Engineer: The target is a DUF305 domain-containing protein from Hyphomicrobiales.

Target sequence: MMRLALTAGLAASMMTAAFAQPAPKPQMGDNMPMKMMMPEASDSASTKEYKASMMRMMQAIPSKFTGDADVDFMMQMKAHHQGAINMAKVALANGKDPAVKKLANEIVSAQEKEIETIDQWLKTKGK

Starting nanobody, numbered sequentially along the chain: QLQLVESGGGLVQPGGSLRLSCEASGFISSIIAFYWYRQAPGKQRELVAFIFSNGNNQYADSVKGRFTISRDNAKNTVYLQMNSLRPEDTAIYYCVTLVYGGDIVEPYWGKGTPVTVSS

This is the structural model for those sequences.
């Protein structure tokens, strides 16, 4: 009850729905995804490293699609795999829970092999 | 030591245009991305746009269709073309770059360039 009752302030800002138009959602999306990528001085060491893994993924994602569904899948999936591997390495370096570390290790191993498969396939396509 | 120098700010009428520039010098080989932030009087600093070294870019919803970010890799310069300016675009605009610092990224901020949109 008290955990969900804290939305009263947000509801007040949305009480302009008197004209029955769908109220546009607040532009919080403009700030939320981009803010989460920028390192902040108050970030913990692991948060800084997780943000860096996200930046590496964004840098690796192709800026354009080729229009070939197979090529685009392989190129996009490689970037996502690299991001997941980097994130898993952050968890291995900073985490304490053995179950989490076990999963992180499995992610690194499996997705490194999948990147090798992706790279070989792309090479056969001249990519 | 990485340095960022913004330029191109000034006073402009509503509906007008400005082009901001940010030139990077020093350790530029580790640059991941360029960002433009702005801070209006009495408001929190907000992200306007970014561009990654691979060309990936995004814009805040409030500036989509009016602002264009671009970079000139040969000059290590990022630009923000601001069209159809509105009074709410009035702010100090900061160039920010991210560089790799081992397993983390580190932001470097310029000094800012003021933009005033007023009749």
């Amino acid at each position: 009850m008290m955990r969900l009752a804290l939305t009263a302030g947000l509801a007040a800002s949305m009480m302009t729905a008197a004209f029955a138009q769908p109220a546009p959602k607040p532009q919080m999306g403009d700030n939320m995804p981009m803010k989460m990528m920028m390192p902040e001085a108050s970030d913990s060491a692991s948060t800084k490293e997780y943000k860096a893994s996200m930046m590496r993924m964004m840098q690796a994602i192709p800026s354009k699609f080729t229009g070939d569904a197979d090529v685009d899948f392989m190129m996009q999936m490689k970037a996502h795999h690299q991001g997941a591997i980097n994130m898993a390495k952050v968890a291995l370096a900073n985490g304490k829970d053995p179950a989490v570390k076990k999963l992180a290790n499995e992610i690194v191993s499996a997705q490194e092999k999948e990147i090798e498969t992706i790279d070989q396939w792309l090479k056969t396509k001249g990519k | 030591q990485l340095q960022l120098v913004e330029s191109g700010g000034g006073l402009v009428q509503p509906g007008g245009s400005l082009r901001l520039s940010c030139e990077a010098s020093g350790f530029i080989s580790s640059i991941i991305a360029f960002y433009w932030y702005r801070q209006a009087p009495g408001k929190q600093r907000e992200l306007v746009a970014f561009i990654f070294s691979n060309g990936n870019n995004q814009y805040a919803d409030s500036v989509k269709g009016r602002f264009t970010i671009s970079r000139d890799n040969a000059k290590n310069t990022v630009y923000l073309q601001m069209n159809s300016l509105r009074p709410e675009d009035t702010a100090i605009y900061y160039c920010v770059t991210l560089v790799y610092g081992g397993d983390i990224v580190e932001p470097y901020w310029g000094k800012g360039t003021p933009v005033t949109v007023s009749s």

Analyst: All structures and binding effects discussed here are computed predictions, not measurements.

Engineer: What does Y59V do in the binder's CDR2?

Analyst: The starting design has no reliable pose, so the partners of Tyr59 are unknown. The variant ranks about the same, and the start remains the current lead. Val59 only grazes target Met32, which may be too little contact to matter.

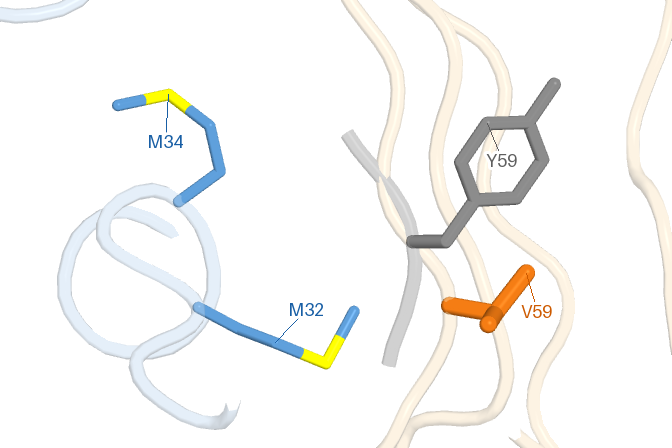
Y59V near target Met32 and Met34, with the old side chain in gray, the new one in orange and target residues in blue. Only one of the repeated predictions is pictured each time, with dashes for its possible hydrogen bonds; the description keeps to bonds found in a majority of the models.

Engineer: How about F52S, also in CDR2?

Analyst: The contacts of Phe52 are likewise unresolved. Predicted affinity decreases. The serine variant cannot be placed reliably either, though losing an aromatic ring plausibly removes useful hydrophobic surface.

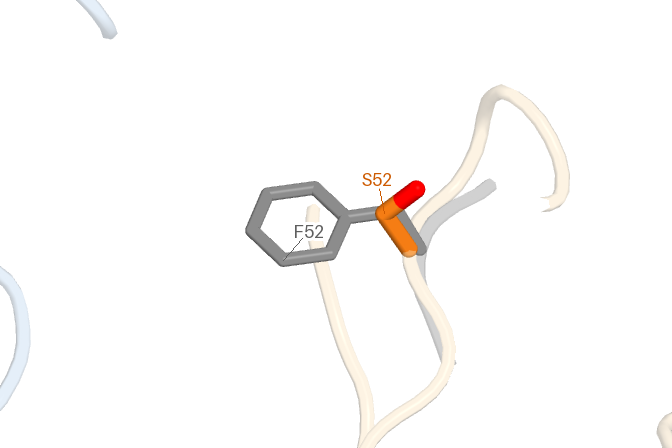
F52S, with the old binder laid onto the new pose and no target residue near enough to draw.

Engineer: What happens with F50R in CDR2 together with V96L in CDR3?

Analyst: Neither original residue has assignable contacts. The pair underperforms in silico, and its binding mode stays uncertain. One replacement trades a ring for a positive charge and the other adds bulk, so either could be responsible.

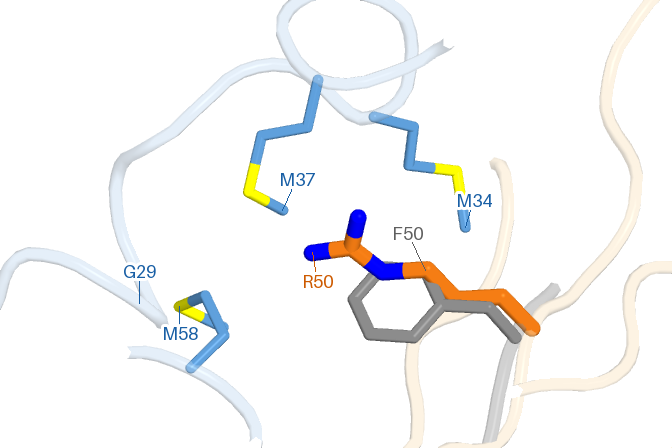
F50R, shown with target Gly29, Met34, Met37 and Met58.

Engineer: And G102Y in CDR3?

Analyst: Where Gly102 sits relative to the target is unclear. The variant ranks worse, with no dependable contacts to explain why. Glycine permits backbone angles that tyrosine disfavors, so the loop's shape may suffer.

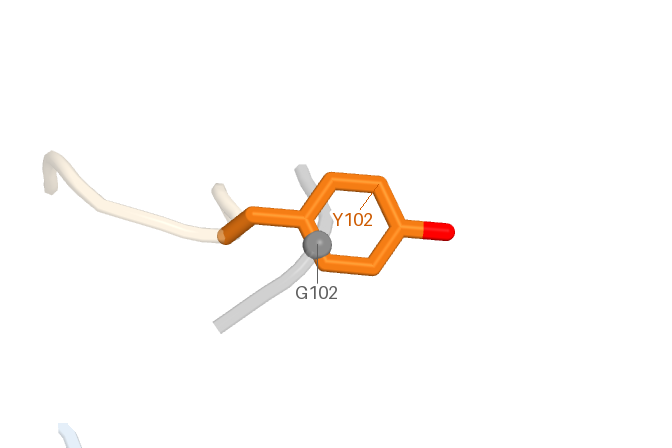
G102Y, with no target residue close enough to be shown.

Engineer: What does I31V change in CDR1?

Analyst: Ile31 has no established partner. Predicted affinity is essentially unchanged, and the replacement is not kept. The pose is still uncertain, but trimming one carbon from a branched hydrophobic side chain is chemically mild.

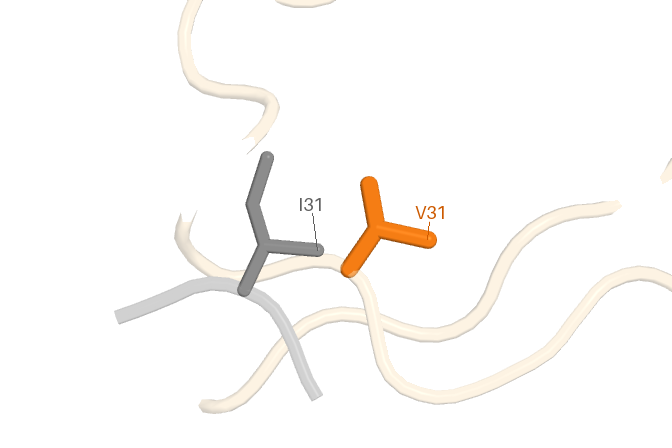
I31V, with no target residue within drawing distance.

Engineer: How does I104D fare in CDR3?

Analyst: The neighbors of Ile104 cannot be assigned in the starting design. This variant ranks worse and yields no trustworthy pose. The cost could come from the added negative charge or from the lost hydrophobic surface.

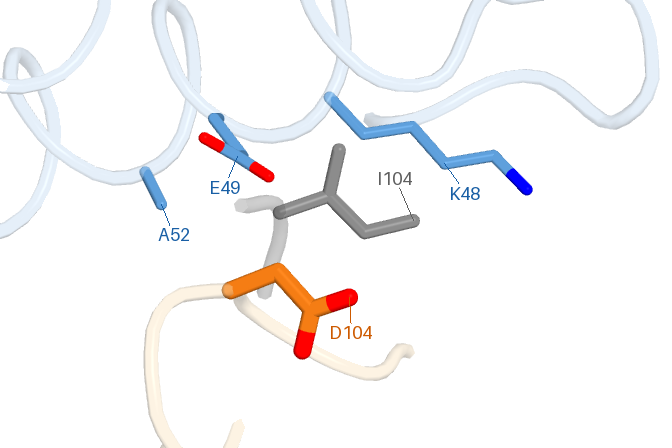
I104D, shown with target Lys48, Glu49 and Ala52.

Engineer: And the opposite charge, I104K?

Analyst: It replaces the same unplaced isoleucine, and predicted affinity again decreases. There are no reliable contacts to interpret, but losing with both charges suggests that the position prefers a nonpolar side chain.

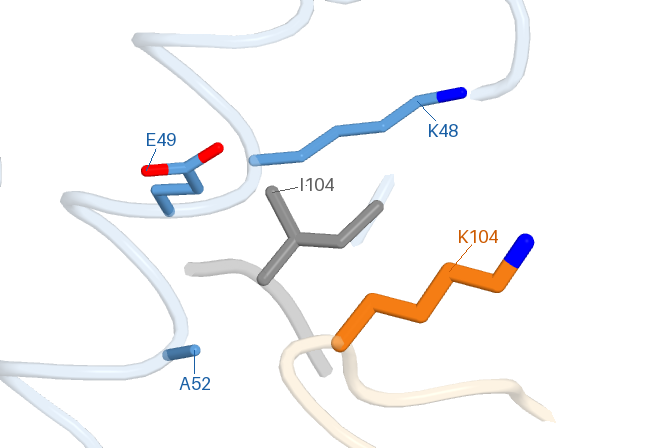
I104K, shown with target Lys48, Glu49 and Ala52.

Engineer: What about Q58G in CDR2?

Analyst: What Gln58 touches is unknown. The variant outperforms the start in silico and becomes the current lead. It also has a credible pose, in which Gly58 just brushes target Asn31. Such a light contact hardly explains the gain. Removing the side chain may relieve crowding, or let the backbone adjust so that neighboring residues fit.

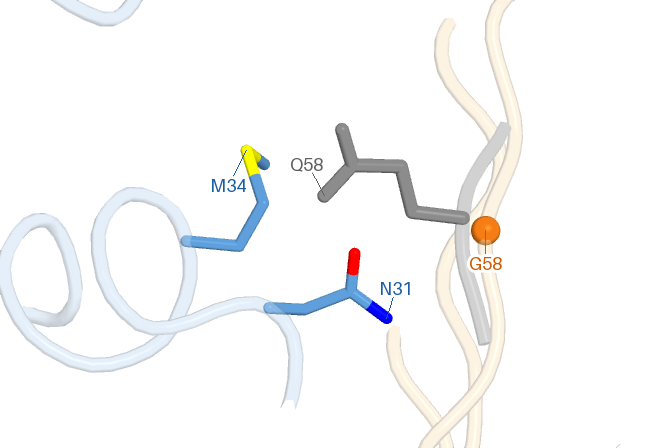
Q58G, shown with target Asn31 and Met34.

Engineer: With Gly58 carried forward, what does N54D do?

Analyst: In the current lead, Asn54 of CDR2 hydrogen-bonds to the backbone of target Met58, Gln59 and Ile61. It also rests against Gln59, while its own backbone bonds to target Ser63. Predicted affinity decreases sharply with aspartate, and the pose becomes unreliable. Aspartate has nearly the same shape but lacks the amide's hydrogen-bond donor, so it probably sets a negative charge against backbone carbonyls.

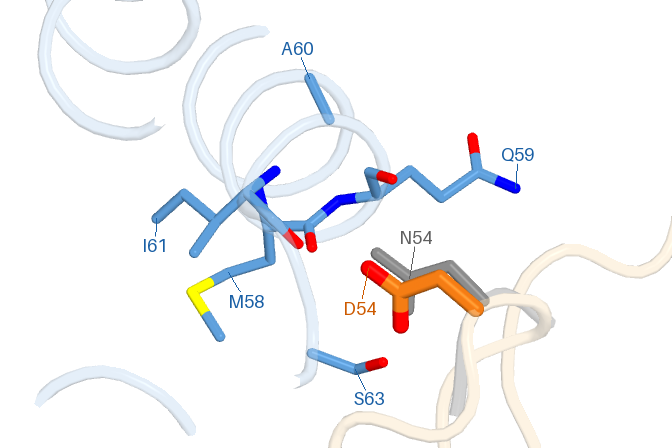
N54D laid onto the earlier design's pose, with target Met58, Gln59, Ala60, Ile61 and Ser63.

Engineer: What comes of combining F50N and G55Q in CDR2?

Analyst: Binder Phe50 lies against target Met34, whereas Gly55 makes no consistent target contact. The variant ranks worse and has no well-defined placement. Losing the fit between ring and methionine is a plausible cause, but replacing a loop glycine could also contribute, and the two effects cannot be separated.

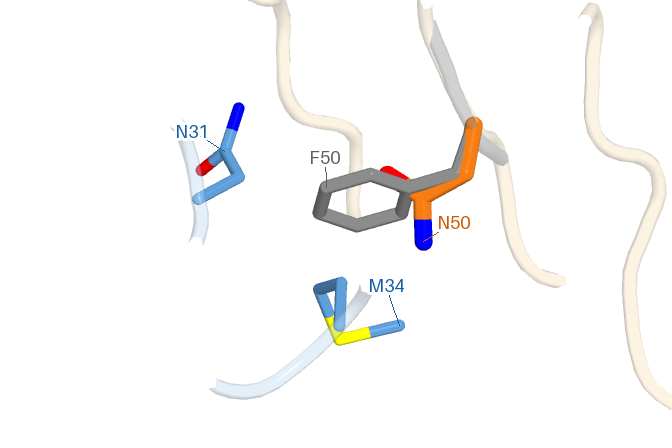
F50N laid onto the earlier design's pose, with target Asn31 and Met34.

Engineer: How about V105W in CDR3?

Analyst: Val105 nestles among target Pro39, Ala52 and Met55. Tryptophan underperforms by a wide margin in silico, leaving no convincing pose. The patch is hydrophobic, but a space that suits valine is probably too small for an indole ring.

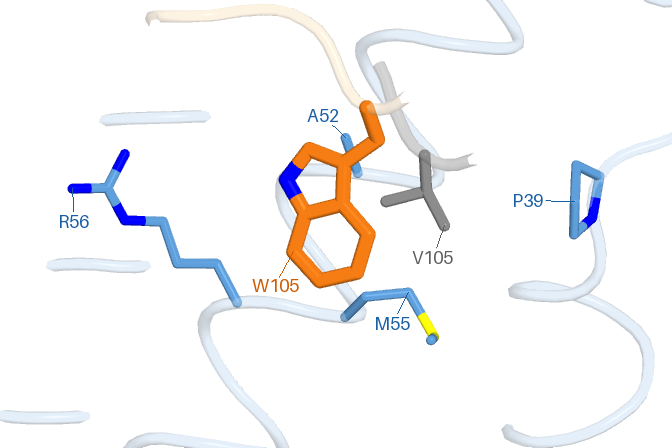
V105W, shown with target Pro39, Ala52, Met55 and Arg56.

Engineer: What is the effect of I32F in CDR1?

Analyst: Ile32 leans on Gln59 in a target helix. With phenylalanine, predicted affinity decreases and the binder can no longer be positioned with confidence. A larger, rigid ring may fit poorly against the helix.

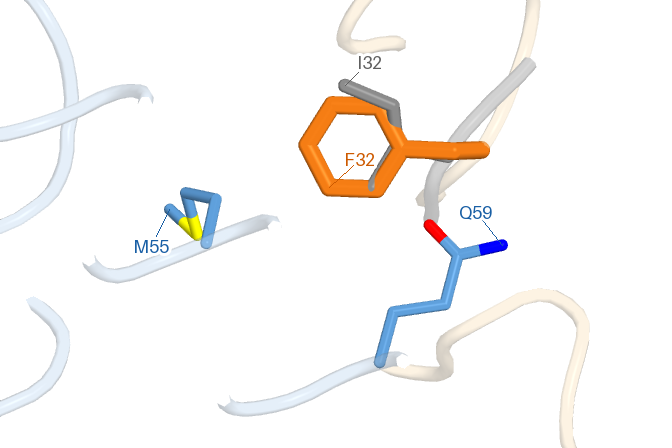
I32F, shown with target Met55 and Gln59.

Engineer: And I32L at the same position?

Analyst: Starting from the same contact with target Gln59, this variant ranks roughly level with the current lead, so Ile32 stays. Leu32 touches both Met55 and Gln59 of the target, but the pose shifts and binder Val105 loses its contact with Met55. The gain and loss may cancel. An aliphatic residue of similar size seems easier to accommodate here than a ring.

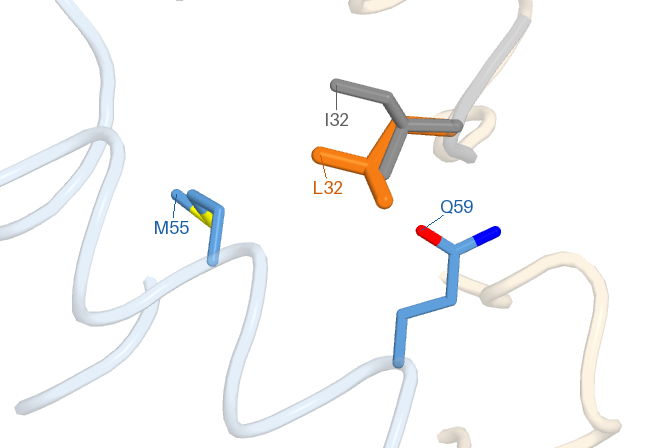
I32L, shown with target Met55 and Gln59.

Engineer: What does N54I do in CDR2?

Analyst: It replaces the amide that bonds to the target backbone at Met58, Gln59 and Ile61. The variant ranks far worse and lacks a dependable pose. An isoleucine side chain cannot form hydrogen bonds. Taken with the aspartate result, this suggests that the position depends on asparagine's ability to donate them.

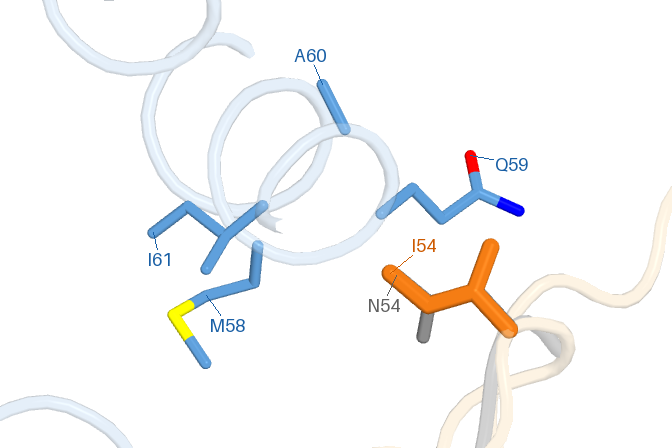
N54I laid onto the earlier design's pose, with target Met58, Gln59, Ala60 and Ile61.

Engineer: How do Y59F in CDR2 and D103R in CDR3 fare together?

Analyst: Binder Tyr59 makes a backbone hydrogen bond to target Asn31, and Asp103 only skims target Lys48, Glu49, Ala52 and Arg56. Predicted affinity increases, so both replacements join Q58G in the current lead. Phe59 keeps the backbone bond, while Arg103 lies against target Glu49 and forms a salt bridge with it. Elsewhere, binder Asp61 gains contact with target Gly29, and binder Tyr100 loses contact with target Gln59. Swapping a like charge for an opposite one beside Glu49 is a reasonable explanation, but neither replacement appears alone, so the credit belongs to the pair.

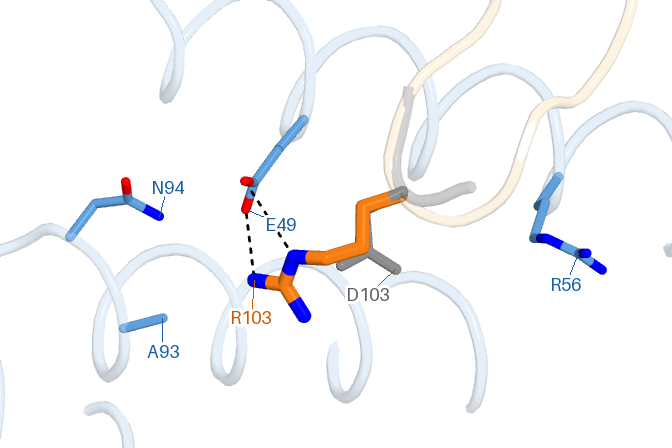
D103R, shown with target Glu49, Arg56, Ala93 and Asn94.

Engineer: On that background, what about I104S?

Analyst: Binder Ile104 sits against target Lys48. The serine variant underperforms in silico. Ser104 still touches Lys48, so the contacts alone do not explain the drop. Since aspartate and lysine also lose here, isoleucine may be better at covering the hydrocarbon stretch of the target's lysine, or at supporting CDR3.

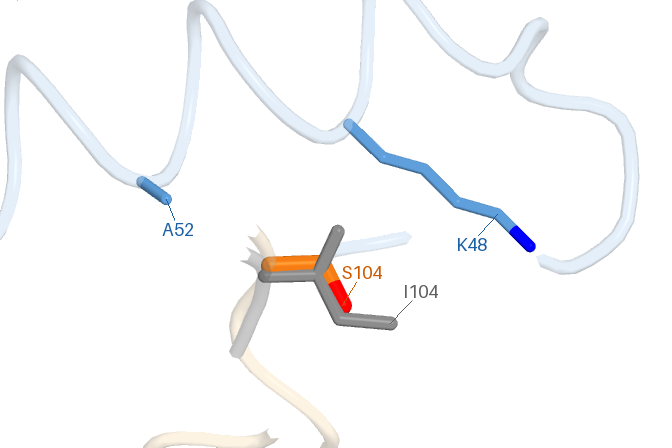
I104S, with the old binder laid onto the new pose, beside target Lys48 and Ala52.

Engineer: What happens with V105E and P107E together in CDR3?

Analyst: Val105 contacts target Pro39, Ala52 and Met55, and Pro107 rests on target Met38 and Pro39. Predicted affinity decreases steeply, and no reliable pose remains. Burying two carboxylates against a nonpolar surface is probably costly, and losing proline may loosen the loop. The share of each replacement is unknown.

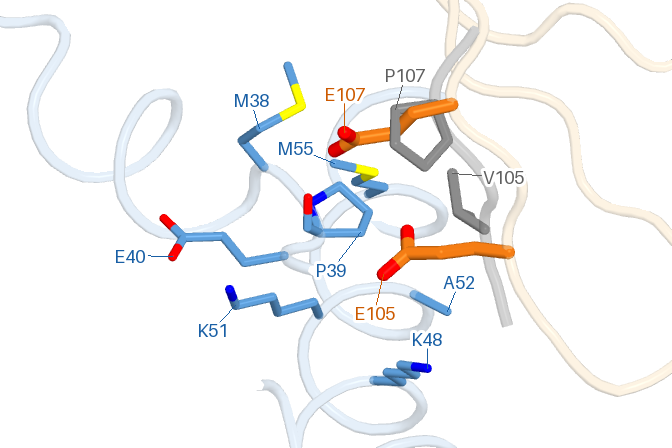
V105E and P107E laid onto the earlier design's pose, with target residues including Met38, Pro39, Ala52 and Met55.

Engineer: What does S53T do in CDR2?

Analyst: Ser53 hydrogen-bonds to target Gln59. The variant ranks better and becomes the current lead. Thr53 preserves that bond, and binder Tyr100 gains contact with target Ala52. Threonine keeps the hydroxyl and adds a methyl branch that may steady the loop, though the local contacts do not establish the cause.

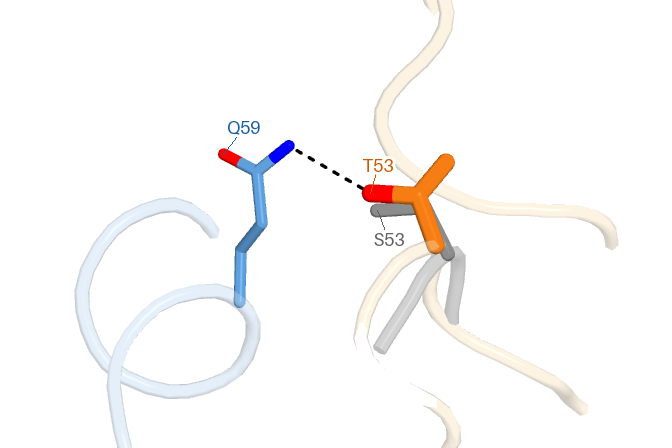
S53T, shown with target Gln59.

Engineer: Which design is best overall?

Analyst: The one carrying S53T, Q58G, Y59F and D103R. It ranks far better than the start, and its interface is predicted with moderate confidence.

Final sequence: QLQLVESGGGLVQPGGSLRLSCEASGFISSIIAFYWYRQAPGKQRELVAFIFTNGNNGFADSVKGRFTISRDNAKNTVYLQMNSLRPEDTAIYYCVTLVYGGRIVEPYWGKGTPVTVSS

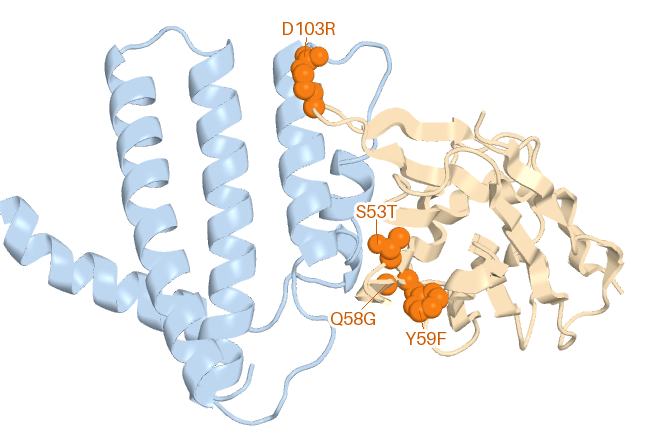
The whole final complex, with the target in pale blue, the binder in pale orange and side chains that differ from the start as orange spheres.

Engineer: So what does this target want from a binder?

Analyst: The predictions favor close-fitting hydrophobic side chains over its methionine-rich surface. Binder Tyr35, Leu47, Phe50 and Phe52 gather around target Met34, with Phe52 also reaching Met55 and Met58. Binder Tyr37, Val96, Leu98 and Pro107 cover target Met38. Size appears to matter, with compact valine favored at binder position 105, isoleucine or leucine at 32, and isoleucine at 104.

They also favor specific polar contacts. Binder Asn54 and Asn56 bond to the target backbone around Met58 and Ile61, Thr53 bonds to target Gln59, and Tyr100 bonds to target Arg56. Binder Arg103 and Lys64 form salt bridges with target Glu49 and Asp30, respectively, although their individual contributions are not isolated. At binder position 58, glycine is preferred to glutamine.

The changes to avoid most, according to the predictions, are losing the binder's Asn54 amide, putting a bulky ring at 105, and making 105 and 107 acidic together. A ring at 32, serine at 52, tyrosine at 102, and polar or charged residues at 104 are also disfavored, as are both paired replacements that remove Phe50.